Interviewer: An arginine stands at the end of a helix near the start of our target, a Cro/C1-type helix-turn-helix DNA-binding protein from Acetobacteroides.

The target sequence is: MLTFNINRLLKIRGVEKPYAYMVASGFSSDFSARIIKNKTRRMDLNMVERLCELFRCTPNDLIEWEPSPEQAAVENHPLKPLERAKKVEGLTQLLNSVPLDKLEEIESLIKERYNTAR

The starting minibinder, 70 residues long, is: SNMRKAFEKHRKKQLKKAKKRMKKLAKDKSKKAQLKLRILKIAYNYMKNVKGDSAEDADDMEIFMMLINM

Computed backbone of the complex, before any changes:
């Protein structure tokens, strides 16, 4: 299922009070409360544009995909690039491991991530 | 604007946490701790020089926060 996950985006950018921040940024109290709780299922394109301006991102960055078991079994699913666990999955799995060879693998991934020009 | 300022403050805070973590790791002479120190040092040097506020910069911040707690 696709969801809008704004609360996470606010957290990783250092916003400590997501609801208050959204209201102060000009969003209604009702919309701010719903989107922080991941209850928003419909959004006007104008609202999508405003959120992209706020986060300096594209619409793909606002949306996360959580596949069902059936969808997860599909090879090369078209929504796969939106799967949040996929973006950091390799690092998360390796960071929970303590073996030395896994730490060397993490080092290689970190060098590749942080040596890529943007 | 206010998001950019929050993010810059957050970046400075995480850099301080990373520095403290690296000092602790430097005291542990085990191979694991020294390798963790190398990894965190690579991420620290990158994050120290980045001043962007894009979605990709936010993803980099998340990874950095995970490495600090490794």
């Amino acid at each position: 299922m696709l969801t809008f996950n704004i609360n996470r985006l606010l957290k990783i950018r250092g916003v400590e009070k997501p609801y208050a921040y959204m209201v102060a940024s000009g969003f209604s109290s009702d919309f701010s409360a719903r989107i922080i709780k991941n209850k928003t299922r419909r959004m006007d394109l104008n609202m999508v544009e405003r959120l992209c301006e706020l986060f300096r991102c594209t619409p793909n960055d606002l949306i996360e995909w959580e596949p069902s078991p059936e969808q997860a079994a599909v090879e090369n699913h078209p929504l796969k690039p939106l799967e949040r666990a996929k973006k950091v999955e390799g690092l998360t799995q390796l960071l929970n491991s303590v073996p030395l060879d896994k730490l060397e693998e993490i080092e290689s991934l970190i060098k590749e991530r942080y040596n890529t020009a943007r | 604007s206010n998001m950019r300022k929050a993010f810059e403050k957050h970046r400075k805070k995480q850099l301080k946490k990373a520095k403290k973590r690296m000092k602790k790791l430097a005291k542990d002479k085990s191979k694991k701790a020294q390798l963790k120190l190398r990894i965190l040092k690579i991420a620290y040097n990158y994050m120290k020089n980045v001043k962007g506020d894009s979605a990709e910069d936010a993803d980099d911040m998340e990874i950095f926060m995970m490495l600090i707690n490794m």

That arginine is target R13. What kind of evidence do we have on how the binder meets this protein?

Designer: All structures and binding effects here are computed, and none of these binders has been made or measured. The starting design has no reliably predicted position on the target. Each new design is compared with the parent sequence, meaning the best one so far.

Interviewer: What does A58Y do in the binder's third helix?

Designer: Without a settled pose, A58 has no contacts to describe. The predicted effect is negative, and the parent sequence stays. The tyrosine version is not reliably placed either, so contacts cannot explain the result.

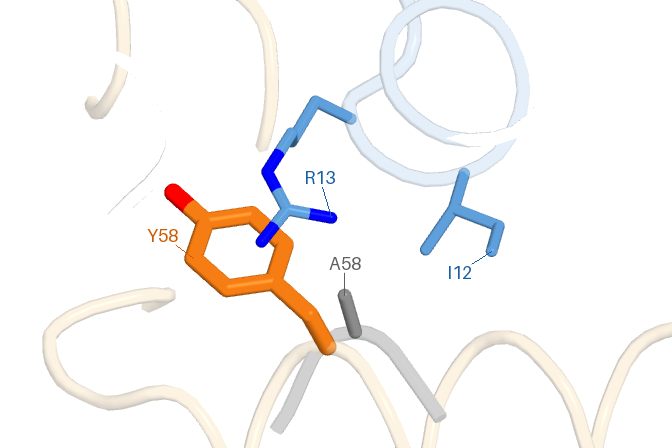
A58Y near target I12 and R13, with the old side chain in gray, the new one in orange and target residues in blue. These views use one predicted model apiece and draw its polar contacts as dashes; the description keeps to bonds found in a majority of the models.

Interviewer: And E62M, a turn along the same helix?

Designer: E62 likewise has no dependable partners. This mutation also has a negative predicted effect and is dropped. The binder's placement remains uncertain, leaving no structural reason to offer.

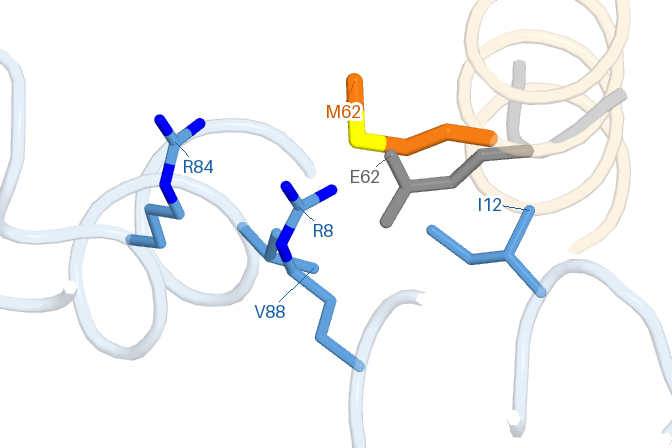
E62M with target R8, I12, R84 and V88.

Interviewer: What about K32R, in the second helix?

Designer: The lysine's contacts are unknown too. Here the predicted effect is positive, and K32R enters the parent sequence. The binder now has a defined pose, in which R32 hydrogen bonds to the backbone of target L95 and V98 and rests against L103. Arginine's flat, branched tip can reach several backbone carbonyls at once, which probably anchors it at the end of this target helix.

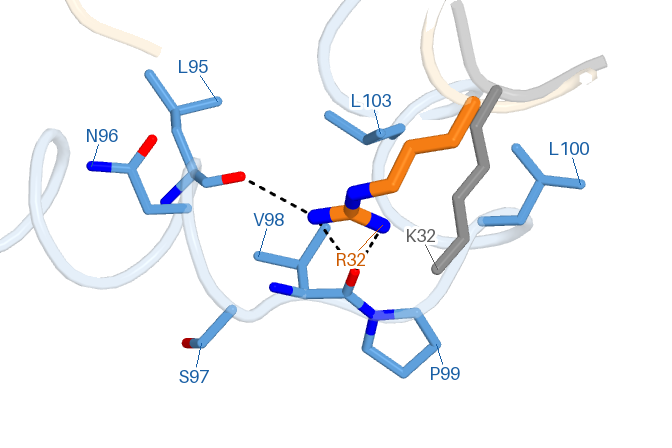
K32R beside target residues L95 through L100, and L103.

Interviewer: How does F7E+R32H fare?

Designer: F7, in the first helix, lies against target R13, while R32 makes the contacts just described. The predicted effect is strongly negative, so both stay as they are. No reliable pose remains. Histidine is probably too short to replace arginine, and glutamate removes an aromatic surface, but their shares cannot be separated.

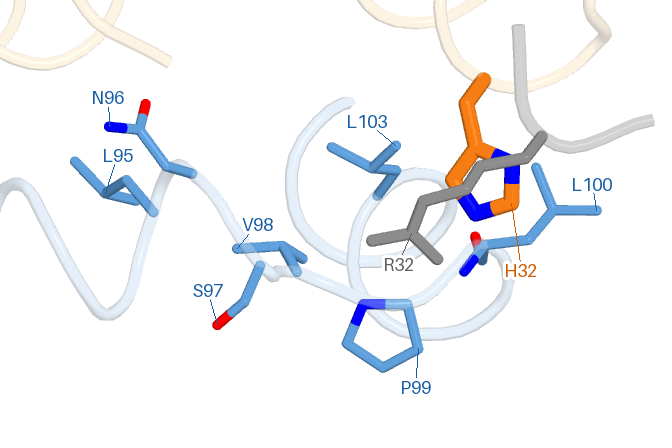
R32H beside target residues L95 through L100, and L103.

Interviewer: What happens with I39K+M66Y?

Designer: In the second helix I39 touches target E107 and I110, and in the third M66 touches target V88 and L91. The pair is negative in predicted effect and is set aside. The placement becomes uncertain. Lysine may put a charge where nonpolar packing is needed, or tyrosine may fit less easily than flexible methionine.

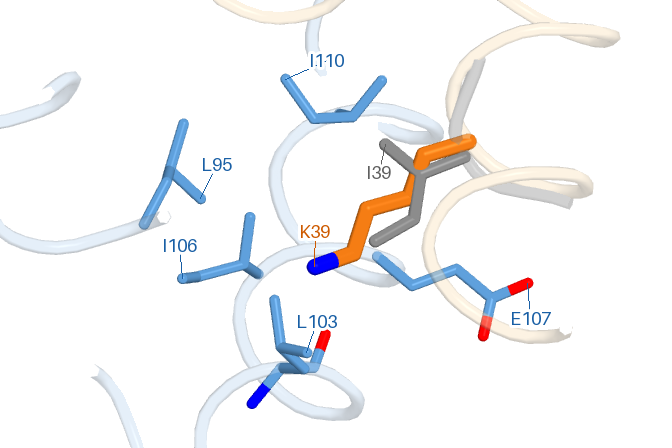
I39K laid onto the parent's pose, among target L95, L103, I106, E107 and I110.

Interviewer: And I39P by itself?

Designer: It replaces the same isoleucine against target E107 and I110. The prediction is a large negative effect, with no dependable pose. Proline lacks the backbone hydrogen that a mid-helix residue normally donates, so it may distort the helix as well as lose packing.

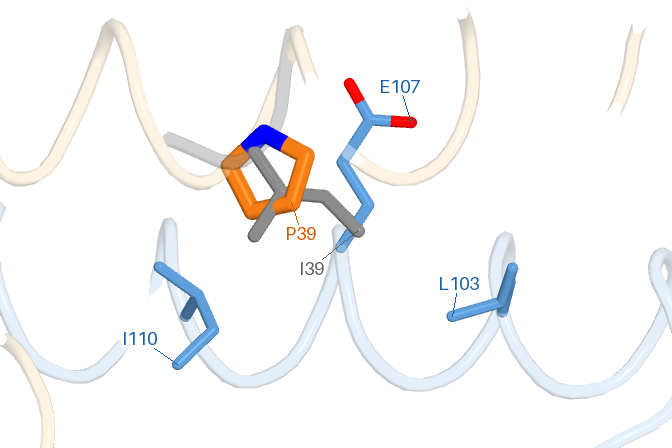
I39P laid onto the parent's pose, near target L103, E107 and I110.

Interviewer: What does I39G do?

Designer: Again the starting point is isoleucine against target E107 and I110. The predicted effect is strongly negative, and I39 stays. This binder has no settled position either. Glycine removes the side chain and loosens helices, so taken with proline it suggests that both bulk and a steady helix matter here.

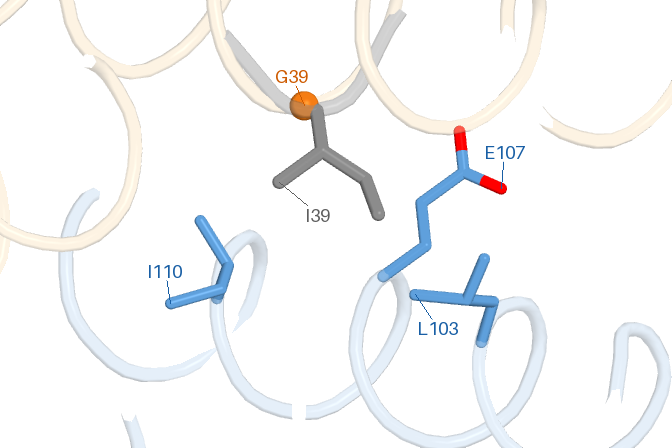
I39G laid onto the parent's pose, near target L103, E107 and I110.

Interviewer: How about M61I, in the third helix?

Designer: M61 only grazes target I12. The predicted effect is about neutral, and the parent sequence keeps methionine. Isoleucine does sit more fully against I12, but apparently either nonpolar side chain serves.

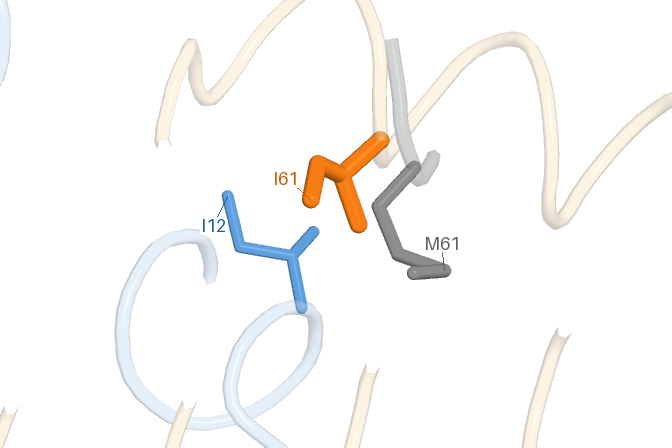
M61I next to target I12.

Interviewer: What does A58Y do on the parent sequence that carries R32?

Designer: In this pose, A58 contacts target I12 and R13. The predicted effect is positive, and Y58 is carried forward. The ring lies against target R13 and R56, and aromatic faces often pair well with arginine. Binder F7 and H10 gain hydrogen bonds to the target backbone at R13 and K11, and binder K9 gains a salt bridge to target E16, though some contacts elsewhere go. The same mutation is unfavorable in the starting design, so its value probably depends on the pose that comes with R32.

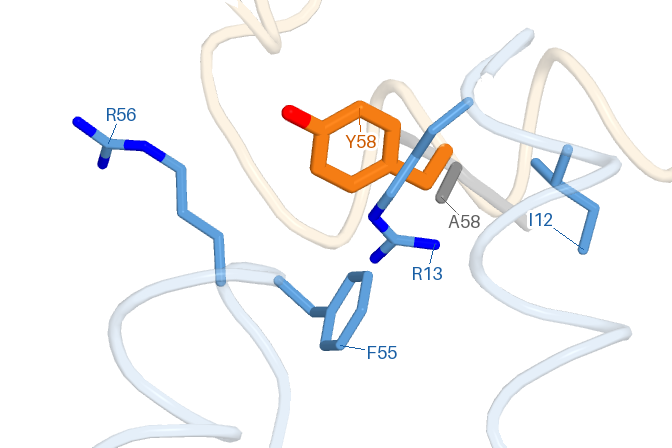
A58Y with target I12, R13, F55 and R56.

Interviewer: What comes of L35K, in the second helix?

Designer: L35 sits against target L103, E104 and E107. A strongly negative effect is predicted, and the mutation is dropped. The binder loses its defined pose. Although the glutamates might seem to invite a lysine, nonpolar contact with L103 and their carbon stems probably matters more.

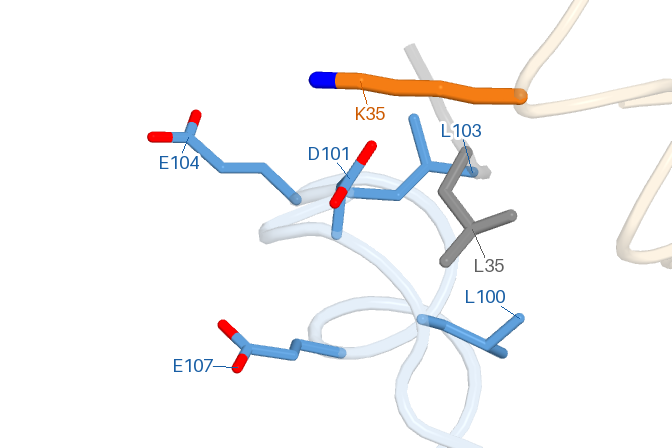
L35K among target L100, D101, L103, E104 and E107.

Interviewer: And L35V+D57F?

Designer: L35 has those same partners, while D57 in the third helix has no consistent target contact. The predicted effect is positive, and both mutations join the parent sequence. V35 meets target L100, L103 and E104, keeping the patch nonpolar, whereas F57 finds no steady partner in this design. Target R56 gains a salt bridge with binder D53 and contact with binder A55. Neither mutation can be credited alone.

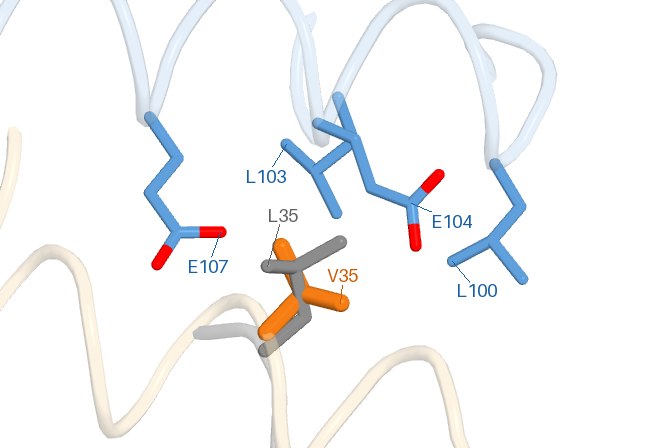
L35V with target L100, L103, E104 and E107.

Interviewer: Where does K31I+M65Q lead?

Designer: K31 in the second helix leans on target L100, and M65 in the third on target K11. The predicted effect is heavily negative, so neither is kept. I31 still reaches L100, but Q65 only brushes target K11 and I12, and binder F7 and H10 lose their hydrogen bonds to the target backbone. Losing methionine's packing may loosen that side, although removing the lysine's charge could also contribute.

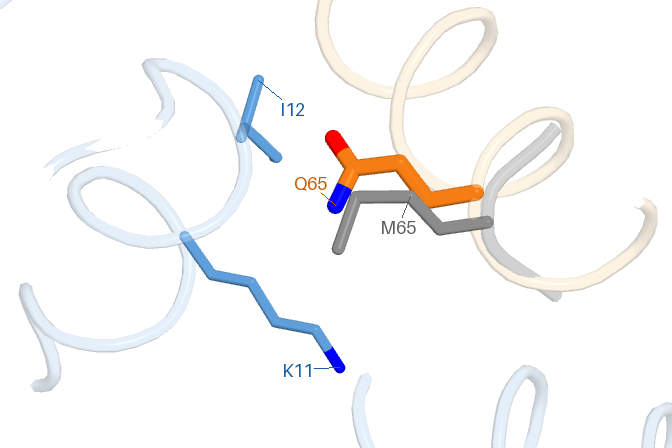
M65Q beside target K11 and I12.

Interviewer: What about I39V+D53F?

Designer: I39 now touches target L103 and E107, and D53, in a binder loop, pairs with target R56. This design has a large negative predicted effect and is discarded. It cannot be placed with confidence. Valine offers less packing surface and phenylalanine cannot form the salt bridge, so either or both could be responsible.

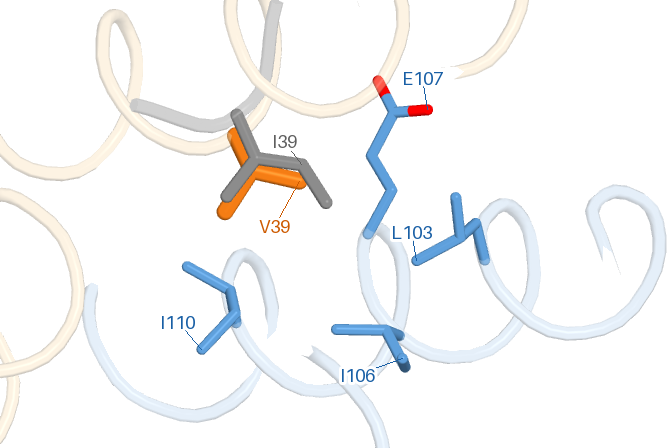
I39V among target L103, I106, E107 and I110.

Interviewer: How does E62P+F64I turn out, in the third helix?

Designer: E62 forms a salt bridge with target R8 and touches I12, while F64 has no regular partner on the target. The predicted effect is positive, making this the parent sequence. P62 keeps the I12 contact without the salt bridge, and I64 reaches target Y114. Binder V35 and I39 gain contact with target E107 and I110 respectively, while binder D53 loses its salt bridge. Better packing may outweigh the lost charge pairs, but whether proline helps or is merely tolerated is unresolved.

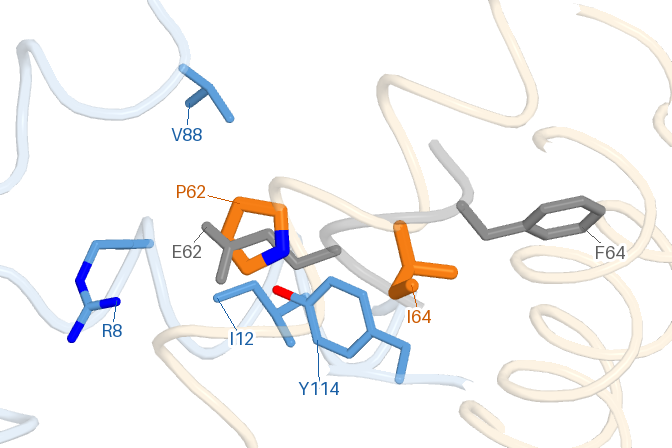
E62P+F64I with target R8, I12, V88 and Y114.

Interviewer: What follows from P62E+M70D?

Designer: P62 rests on target I12, and M70, at the binder's tail, on target L95. The effect is predicted to be negative, and the parent sequence stands. E62 recovers its salt bridge to target R8, but D70 leaves L95 and hardly reaches target T92. Losing that nonpolar contact is a plausible cost, though removing proline may count too.

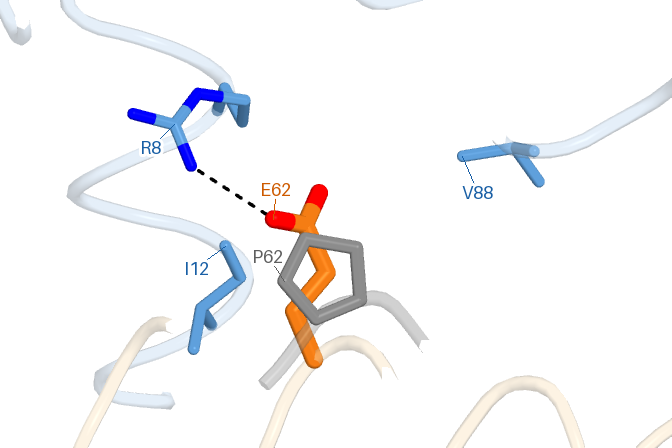
P62E near target R8, I12 and V88.

Interviewer: And I42T+M70D?

Designer: I42, in the second helix, nestles against target I110, K111 and Y114, and M70 covers target L95. The predicted effect is strongly negative, so neither mutation is adopted. T42 keeps the same neighbors and D70 again only skims T92, but the pose shifts, with binder M3 leaving target R13, Y21 and F55 for S25 and F27. Threonine may be too small and polar for its patch, though no design isolates it.

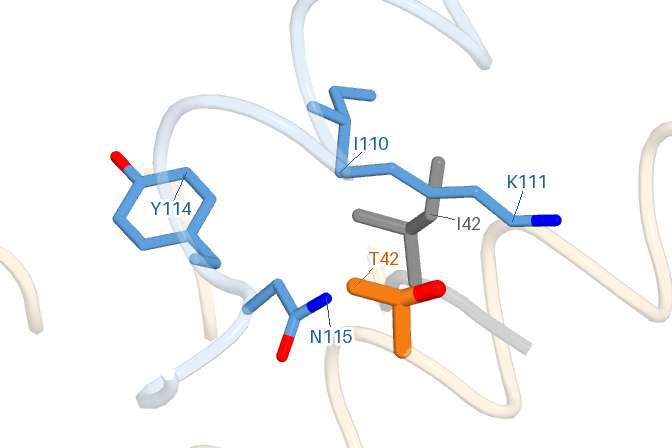
I42T with target I110, K111, Y114 and N115.

Interviewer: Which design is best overall?

Designer: The one carrying K32R+L35V+D57F+A58Y+E62P+F64I. Against the start, its predicted effect is strongly positive, and its interface is modelled with confidence.

Its sequence is: SNMRKAFEKHRKKQLKKAKKRMKKLAKDKSKRAQVKLRILKIAYNYMKNVKGDSAEFYDDMPIIMMLINM

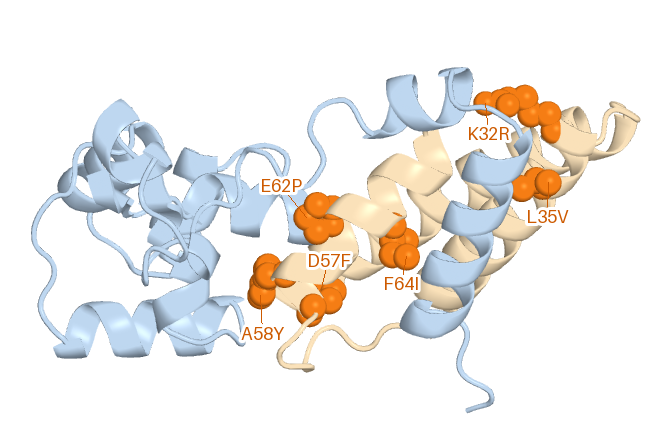
The whole final complex, with the target in pale blue, the binder in pale orange and side chains that differ from the start as orange spheres.

Interviewer: So what does this target want from a binder?

Designer: The predictions favor covering two regions. Along the target's C-terminal helices, they favor arginine at binder position 32, bonding to the backbone of target L95, N96 and V98. Nonpolar side chains at binder 35, 39 and 42 follow the target surface from L103 to Y114. Binder I64 also meets Y114, while the methionines at 66 and 70 cover target L95.

Around target I12 and R13, they favor aromatic residues. Binder F7, F57 and Y58 all lie against R13 in the final model, and Y58 hydrogen bonds to it as well, though that tyrosine helps only in the design with R32. Nonpolar residues at binder 61 and 62 meet I12.

They disfavor lysine at binder 35 and glycine or proline at 39. Less certainly, because those mutations come in pairs, they disfavor histidine at 32 and polar or charged replacements at 7, 39, 42, 65 and 70. Even beside the target's charged residues, the predictions generally favor preserving nonpolar packing over adding an opposite charge.